# Fitting a minibinder to a Heyndrickxia minor capsid protein

The surface this binder covers on the Heyndrickxia minor capsid protein runs from an extended N-terminal segment, across several helices, to a loop in the middle of the chain. The binder is an 86-residue minibinder with three helices. All structures and binding effects here are computed, not measured in a laboratory.

Target sequence: MISVQVDIGNIPKRIDKAIAYGLYVTSEQVRKDCNYYIPKDQGTLERSSFQASDLQRGEIVWDTPYARRLYYHPEYNFSKDKNPHARGLWFEEAKATRGSQWRTVAQEGVKRGLDRE

Starting binder: NKRARRLYRKFFRKVDRIAKSELMSVFTPEGVEEMEEELEEEMEEDKETKGDIIVMRLLKRMLRKKLKRGERKMHREKKKLERELQ

Backbone model:
């Protein structure tokens, strides 16, 4: 009868939105940096990352029948005709080159997301 | 009443501070080390995954862990306020 219940209000929603925004801007940058190294003929592998990814959830997906084979076989002789940077293990290479920038983008994104609302 | 409004304001400021602090702890040197460990574990799990597609998952697990810890702290503050209002 005199029980008191307190509602946290909109703080959980603010936090969820900040995370989603931070993940979105970071994933967008990571996808771009990975695609710099993507084996390319007609662009299908790269294009699949725009169609299959869920950036707000921090998921970057290359969705072709051969994506894992190319990723885990860096010893393959990748054509350089369409992308002179083509290679396997493209996430590993992008991370080694741009990882500190990804962390900065994530920090700024979450901070900006927290400042909204 | 006036006292209740003051207690609510104090509570919401503290809960907001807890949430922000937990999220931003991801970007401390210790948080960065933890992020690298989580990513390595995810990459090892991915190598054992069968199928043709590649999925990279960023930060999500670590951010969720920090939020869960923050939720426990916020729950304690909620209980404290409920006692003070009774």
């Amino acid at each position: 009868m005199i029980s008191v219940q307190v509602d946290i209000g909109n703080i959980p929603k603010r936090i969820d939105k900040a995370i989603a925004y931070g993940l979105y801007v970071t994933s967008e940058q990571v996808r771009k940096d990975c695609n710099y190294y993507i084996p390319k003929d007609q662009g299908t592998l790269e294009r699949s990352s725009f169609q299959a990814s869920d950036l707000q959830r921090g998921e970057i997906v290359w969705d072709t029948p051969y994506a894992r084979r190319l990723y885990y076989h860096p010893e393959y002789n990748f054509s350089k005709d369409k992308n002179p940077h083509a290679r396997g293990l493209w996430f590993e290479e992008a991370k080694a080159t741009r990882g500190s920038q990804w962390r900065t983008v994530a920090q700024e994104g979450v901070k900006r997301g927290l400042d909204r609302e | 009443n006036k006292r209740a409004r003051r207690l609510y304001r104090k509570f919401f400021r503290k809960v907001d501070r807890i949430a922000k602090s937990e999220l931003m702890s991801v970007f401390t040197p210790e948080g960065v080390e933890e992020m690298e460990e989580e990513l390595e574990e995810e990459m090892e799990e991915d190598k054992e995954t069968k199928g043709d597609i590649i999925v990279m998952r960023l930060l999500k697990r670590m951010l969720r862990k920090k939020l869960k810890r923050g939720e426990r702290k916020m729950h304690r503050e909620k209980k404290k306020l409920e006692r003070e209002l009774q």

Each variant adds mutations to the reference, meaning the best binder so far, and is compared with it.

## Helix 1 and the target's C-terminal helix

Put simply, F27Y is predicted to make the binder stick less tightly. Binder F27, in helix 1, rests against target A106 and Q107, whereas the tyrosine variant cannot be placed reliably. Tyrosine adds only a hydroxyl, which may be costly to bury without a hydrogen-bond partner.

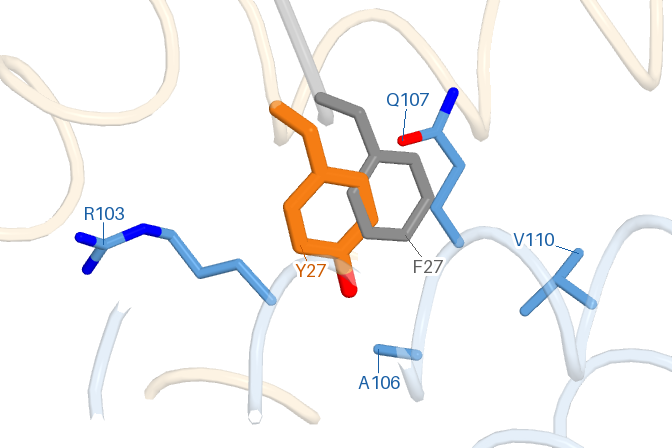
F27Y is shown with the old side chain in gray, the new one in orange, and target R103, A106, Q107 and V110 in blue. These views use one predicted model apiece and draw its polar contacts as dashes; the text counts only contacts that most of the models share.

For F27I+R57L+K78L, the predicted binding verdict is unfavorable. Besides losing the ring at 27, the binder gives up two charges in helix 3: R57, which forms a salt bridge with target E59, and K78, which lies against target V6. No dependable pose emerges, and the three effects cannot be separated.

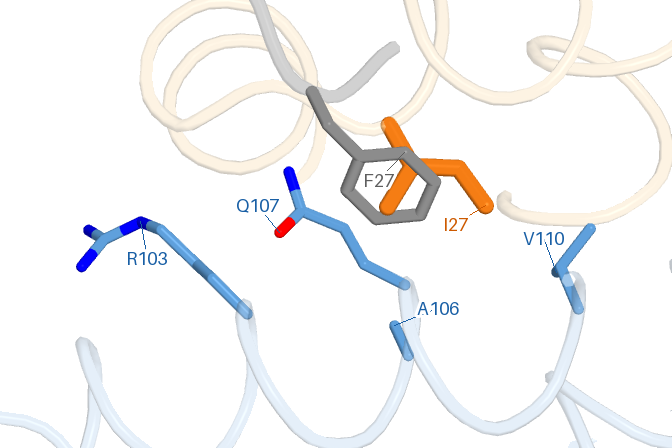
F27I is shown beside target R103, A106, Q107 and V110.

## Helix 3 and the target's central loop

With I53N present, the binder's hold is expected to loosen. Binder I53, near the start of helix 3, touches target D63 in the reference. A polar amide may pack less well there, though the variant's placement is too uncertain to tell.

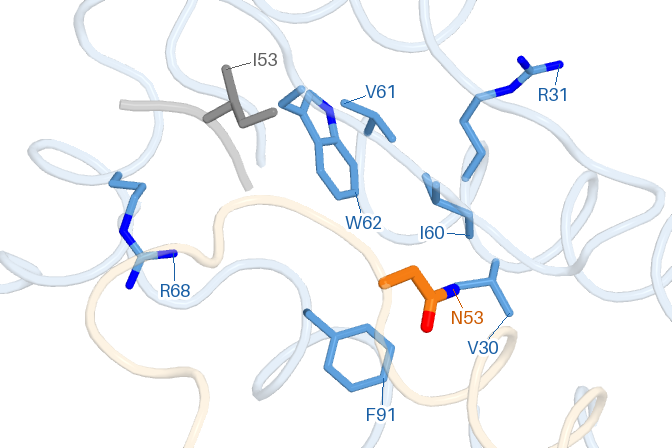
I53N is laid onto the earlier pose, near target I60, V61, W62 and R68.

With L58M+L63V+L85F, the modelled binder holds the target less firmly and has no clear pose. All three helix 3 leucines meet hydrophobic partners: L58 meets target V30 and F91, L63 target I19 and L23, and L85 target V4. The replacements are also nonpolar, suggesting a problem of shape at one or more sites.

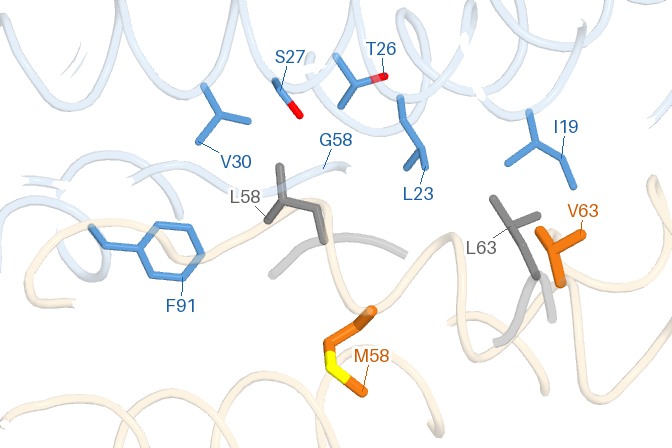
L58M and L63V are laid onto the earlier pose, near target I19, L23, V30 and F91.

In short, L59E makes the binder stick less tightly in the prediction. Binder L59 sits against target L23, and the variant yields no trustworthy pose. Pressing a carboxylate against a leucine probably strips it of water without compensation.

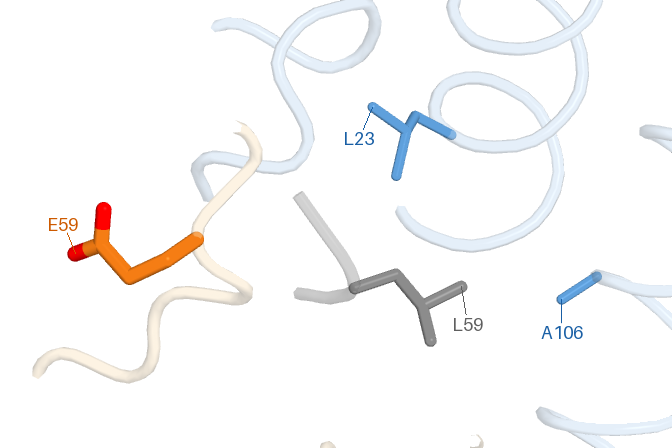
L59E is laid onto the earlier pose, beside target L23 and A106.

For D52P, the computed verdict is strongly favorable. Binder D52, at the start of helix 3, touches target P65 and makes backbone hydrogen bonds with target A67 and R68. Proline instead nestles among target W62, A67, R68, Y71 and W90, and its backbone bonds to that of W62. Binder I54 switches its backbone bond from target W62 to I60, so the segment slides along the loop. Proline's rigid, nonpolar ring plausibly suits both a helix start and these aromatic neighbors. This variant becomes the reference.

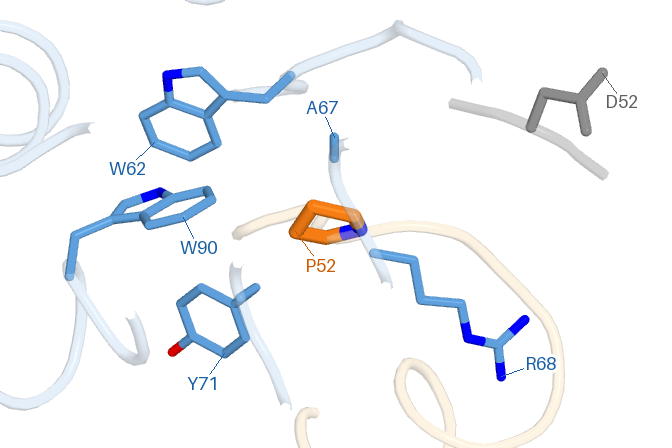
D52P is shown among target W62, A67, R68, Y71 and W90, with the old binder laid onto the new pose.

## The flanks of the interface

With K20L+M24Y+K50E in place, the hold is predicted to loosen greatly. In helix 1, position 20 trades a salt bridge with target D115 for packing against target K111, and position 24 moves from target V110 and K111 to Q107. Binder loop residue 50 keeps its backbone bond to target R68 and gains a salt bridge with target R69. The pose shifts, and binder L23 loses target L114. No single mutation can be blamed, but the new salt bridge evidently does not offset the disruption.

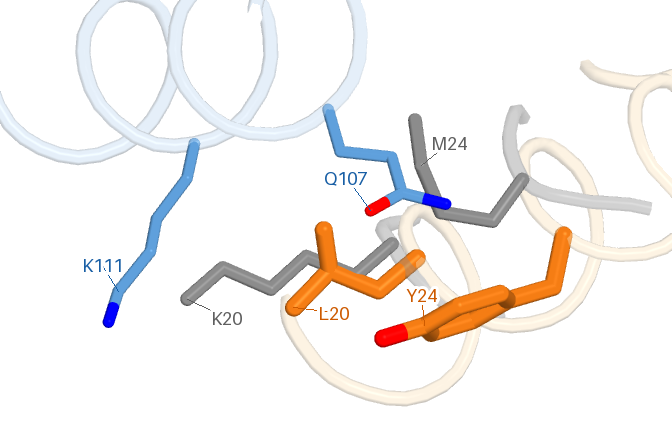
K20L and M24Y are shown near target Q107 and K111, with the old binder laid onto the new pose.

With L81V, the binder is expected to hold less firmly. Binder L81, late in helix 3, reaches target V6, while valine makes no lasting contact. It is probably too short, and its branched beta carbon is also less suited to a helix.

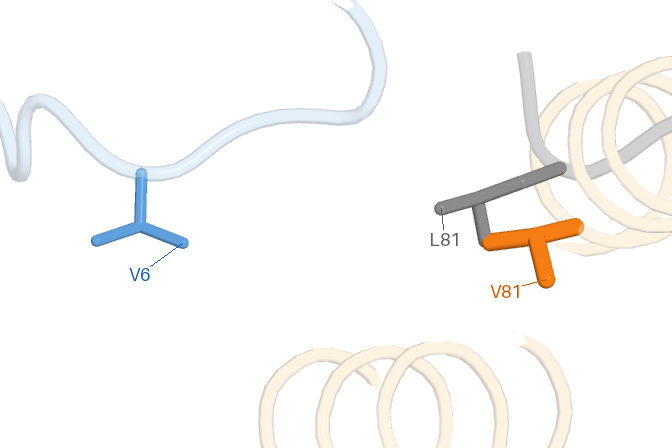
L81V is shown beside target V6.

## The start of helix 3 and its hydrophobic neighbors

Put simply, I54W weakens predicted binding. Binder I54 fits against target I60, W62 and F91. Tryptophan keeps I60 and F91 but loses W62, and binder P52 also loses its backbone bond to that residue. The bulky indole may push this segment out of position.

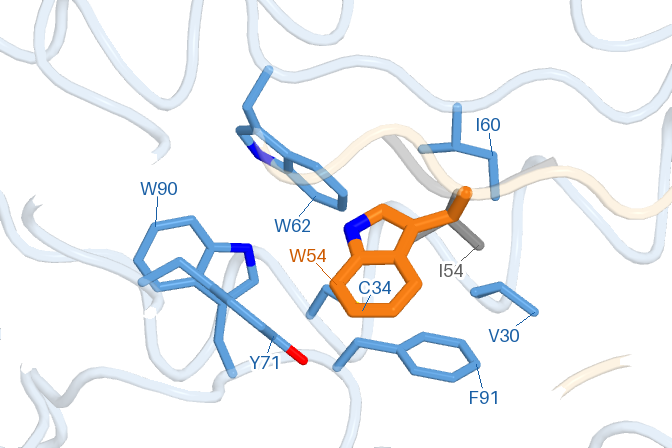
I54W is shown among target residues including I60, W62, Y71 and F91.

For L59W, the modelled verdict is strongly unfavorable. Leucine contacts target L23, but the tryptophan variant has no credible placement. Since glutamate also does poorly here, the site seems to need both nonpolar character and moderate size.

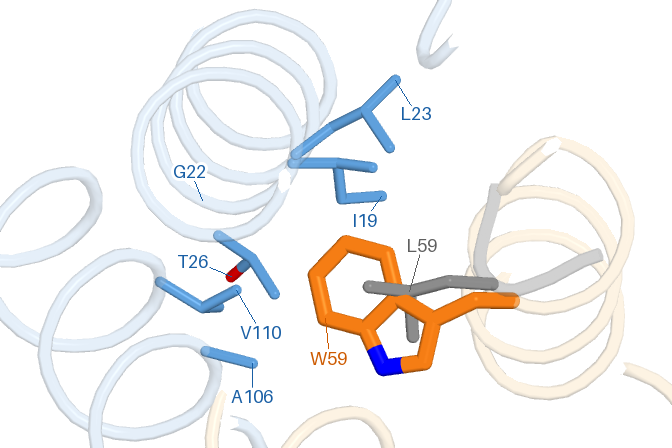
L59W is shown near target I19, G22, L23, T26, A106 and V110.

Provided V55Y is present, the predicted hold tightens greatly. Binder V55 only grazes target G58, whereas tyrosine lies against target V30, F91 and W102. Its ring probably fills hydrophobic space that valine leaves unused. In helix 2, binder E36 gains a salt bridge with target R103, while binder L39 loses target F91. V55Y joins D52P in the reference.

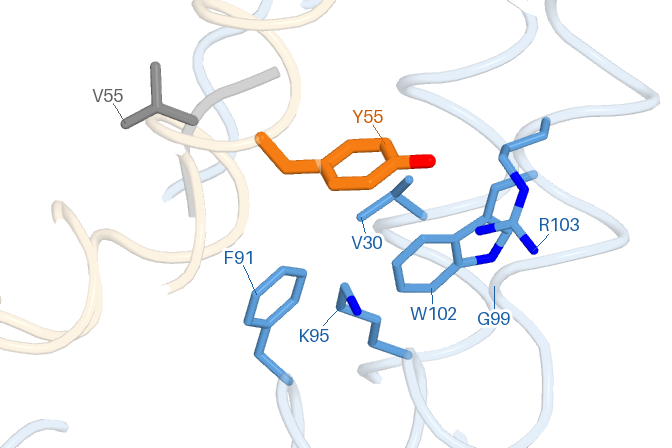
V55Y is shown near target V30, F91, W102 and R103, with the old binder laid onto the new pose.

With K50S+I53S+G70I, the binder is computed to hold more firmly. In the current reference, binder K50 and G70 have no stable partners, and I53 leans on target E59. Both serines now hydrogen-bond to the backbone of target I60, while I70, midway along helix 3, covers target I15. Binder M74 also gains target I11. The new bonds, the added packing or the removal of a flexible glycine from a helix could each help, but none is tested alone. All three mutations enter the reference.

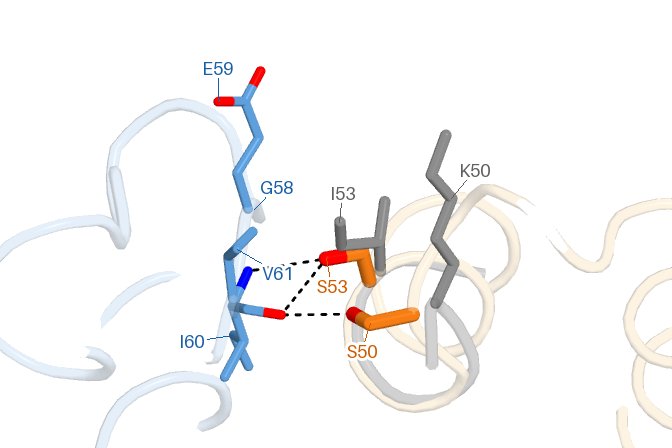
K50S and I53S are shown along target G58, E59, I60 and V61.

## The target's N-terminal segment and first helix

In short, F12Y is predicted to leave the binder sticking about as before. Either ring at this helix 1 position rests on target I11. The hydroxyl appears to be accommodated here, unlike at position 27, without adding anything useful. The reference keeps F12.

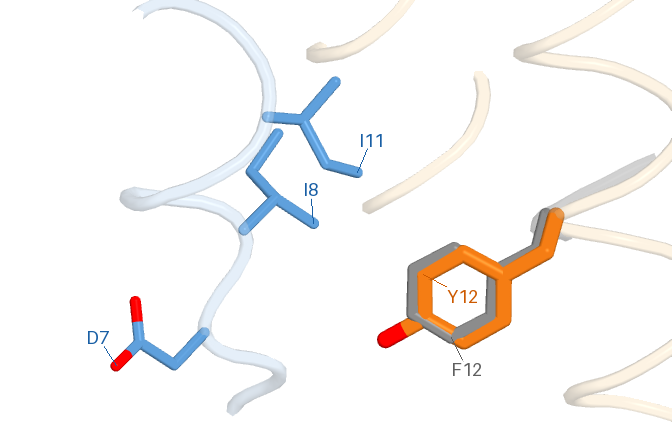
F12Y is shown beside target D7, I8 and I11.

For L67F, the computed verdict is neutral. Binder L67, in helix 3, already covers target I15, D16 and I19. Phenylalanine also reaches target P12, but binder E71 loses that same partner, so the changes may cancel. L67 stays.

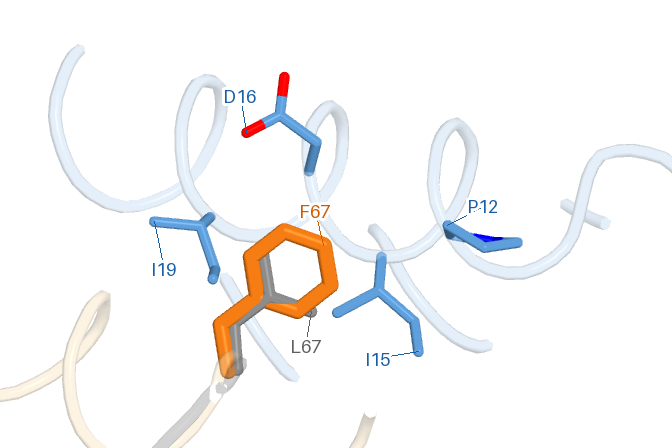
L67F is shown against target P12, I15, D16 and I19.

With E82K present, the hold is expected to stay much the same. Binder E82, near the end of helix 3, lies along target V4, Q5 and V6 and hydrogen-bonds to the V6 backbone. Lysine maintains none of this. The contacts do not explain the tolerance, though water may readily replace a bond at the interface's edge.

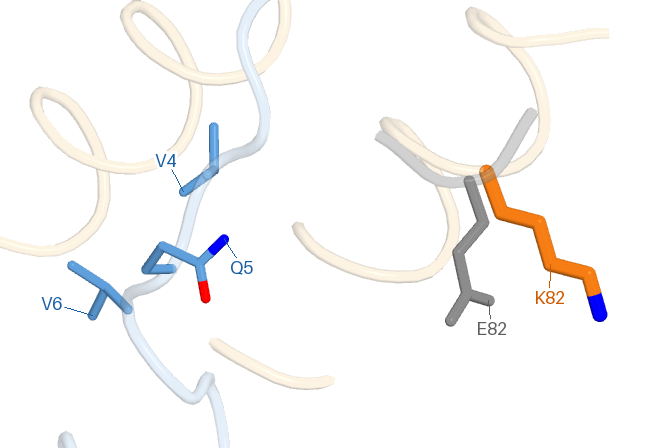
E82K is shown beside target V4, Q5 and V6.

With E82Q, the modelled binder holds about as firmly. Glutamine drops the charge and the hydrogen bond, retaining only packing against target V6. This again suggests that glutamate's contacts contribute little, and the reference is unchanged.

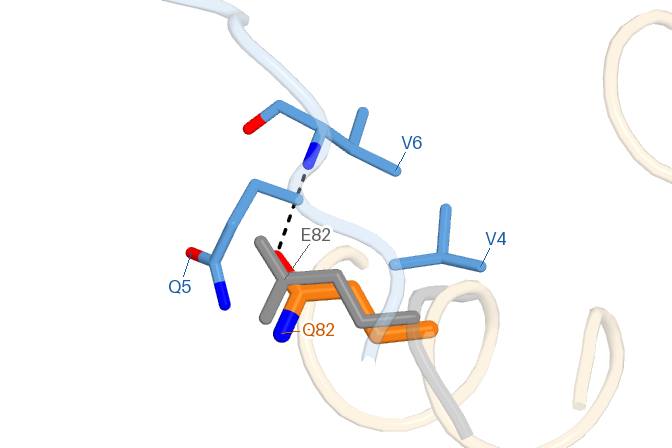
E82Q is shown next to target V4, Q5 and V6.

Put simply, A19R+I70L+E82D is predicted to make the binder stick less tightly. In helix 1, A19 just brushes target I15, while arginine presses against target I15 and L114. Binder L70 meets target I15 as isoleucine does, and D82 loses glutamate's contacts. Helix 1 also loses existing links: binder F12 to target I11, binder L23 to target V110, and the salt bridge from binder K20 to target D115. Because position 82 tolerates lost contacts in other variants, crowding by arginine is a plausible cause, although it is not isolated.

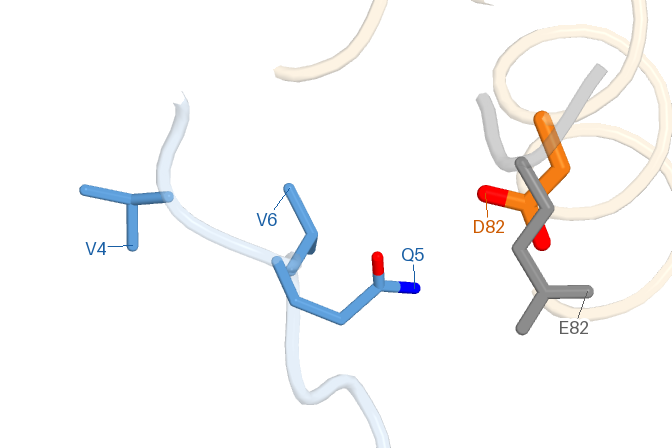
E82D is shown near target V4, Q5 and V6.

## Charged side chains in the binder's loop and helix 3

For K47Y, the predicted verdict is neutral. This residue, in the loop after helix 2, hydrogen-bonds to target R68 through its backbone in both versions. That probably explains why swapping the side chain matters so little. K47 stays.

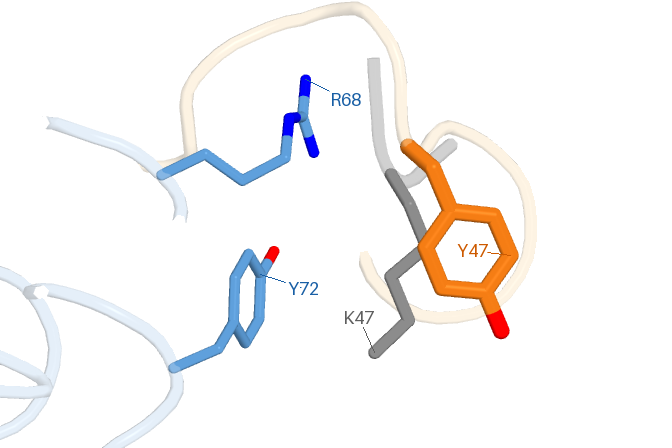
K47Y is shown beside target R68 and Y72.

With R64L in place, the computed hold is essentially unchanged. Binder R64, in helix 3, forms a salt bridge with target D16, whereas leucine only skims target D16 and I19. The bridge may be worth little because water already solvates both charges well. The reference keeps R64.

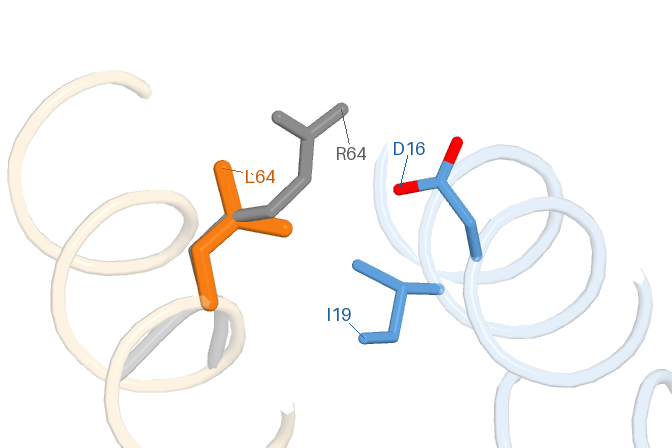
R64L is shown near target D16 and I19.

## The whole interface

The best design carries K50S+D52P+I53S+V55Y+G70I. It is predicted to bind far better than the start, and its interface is modelled with confidence.

Final binder: NKRARRLYRKFFRKVDRIAKSELMSVFTPEGVEEMEEELEEEMEEDKETSGPSIYMRLLKRMLRKKLKRIERKMHREKKKLERELQ

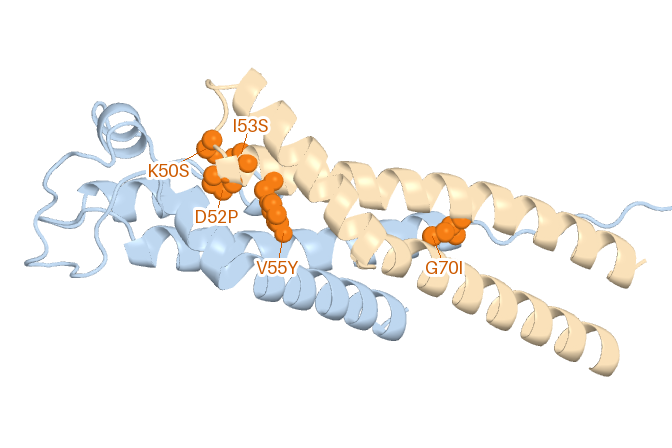
The final complex is shown with the target in pale blue, the binder in pale orange, and side chains that differ from the start as orange spheres.

The predictions most clearly favor rings at the start of binder helix 3: proline at 52, which ends up against target I60, W62 and F91, and tyrosine at 55, against target V30, F91 and W102. As a group, they also favor serines at 50 and 53 bonding to the target's loop backbone and isoleucine at 70 covering target I15.

Elsewhere on the binder, they favor keeping nonpolar side chains of fitting size: phenylalanine at 27, isoleucine at 54, and leucine at 59 and 81. Binder positions 12, 47, 64, 67 and 82 tolerate the single mutations tried. The predictions argue against tyrosine at 27, charge at 59, tryptophan at 54 or 59, and shortening 81 to valine, and they suggest caution with combinations that disturb helix 1's contacts.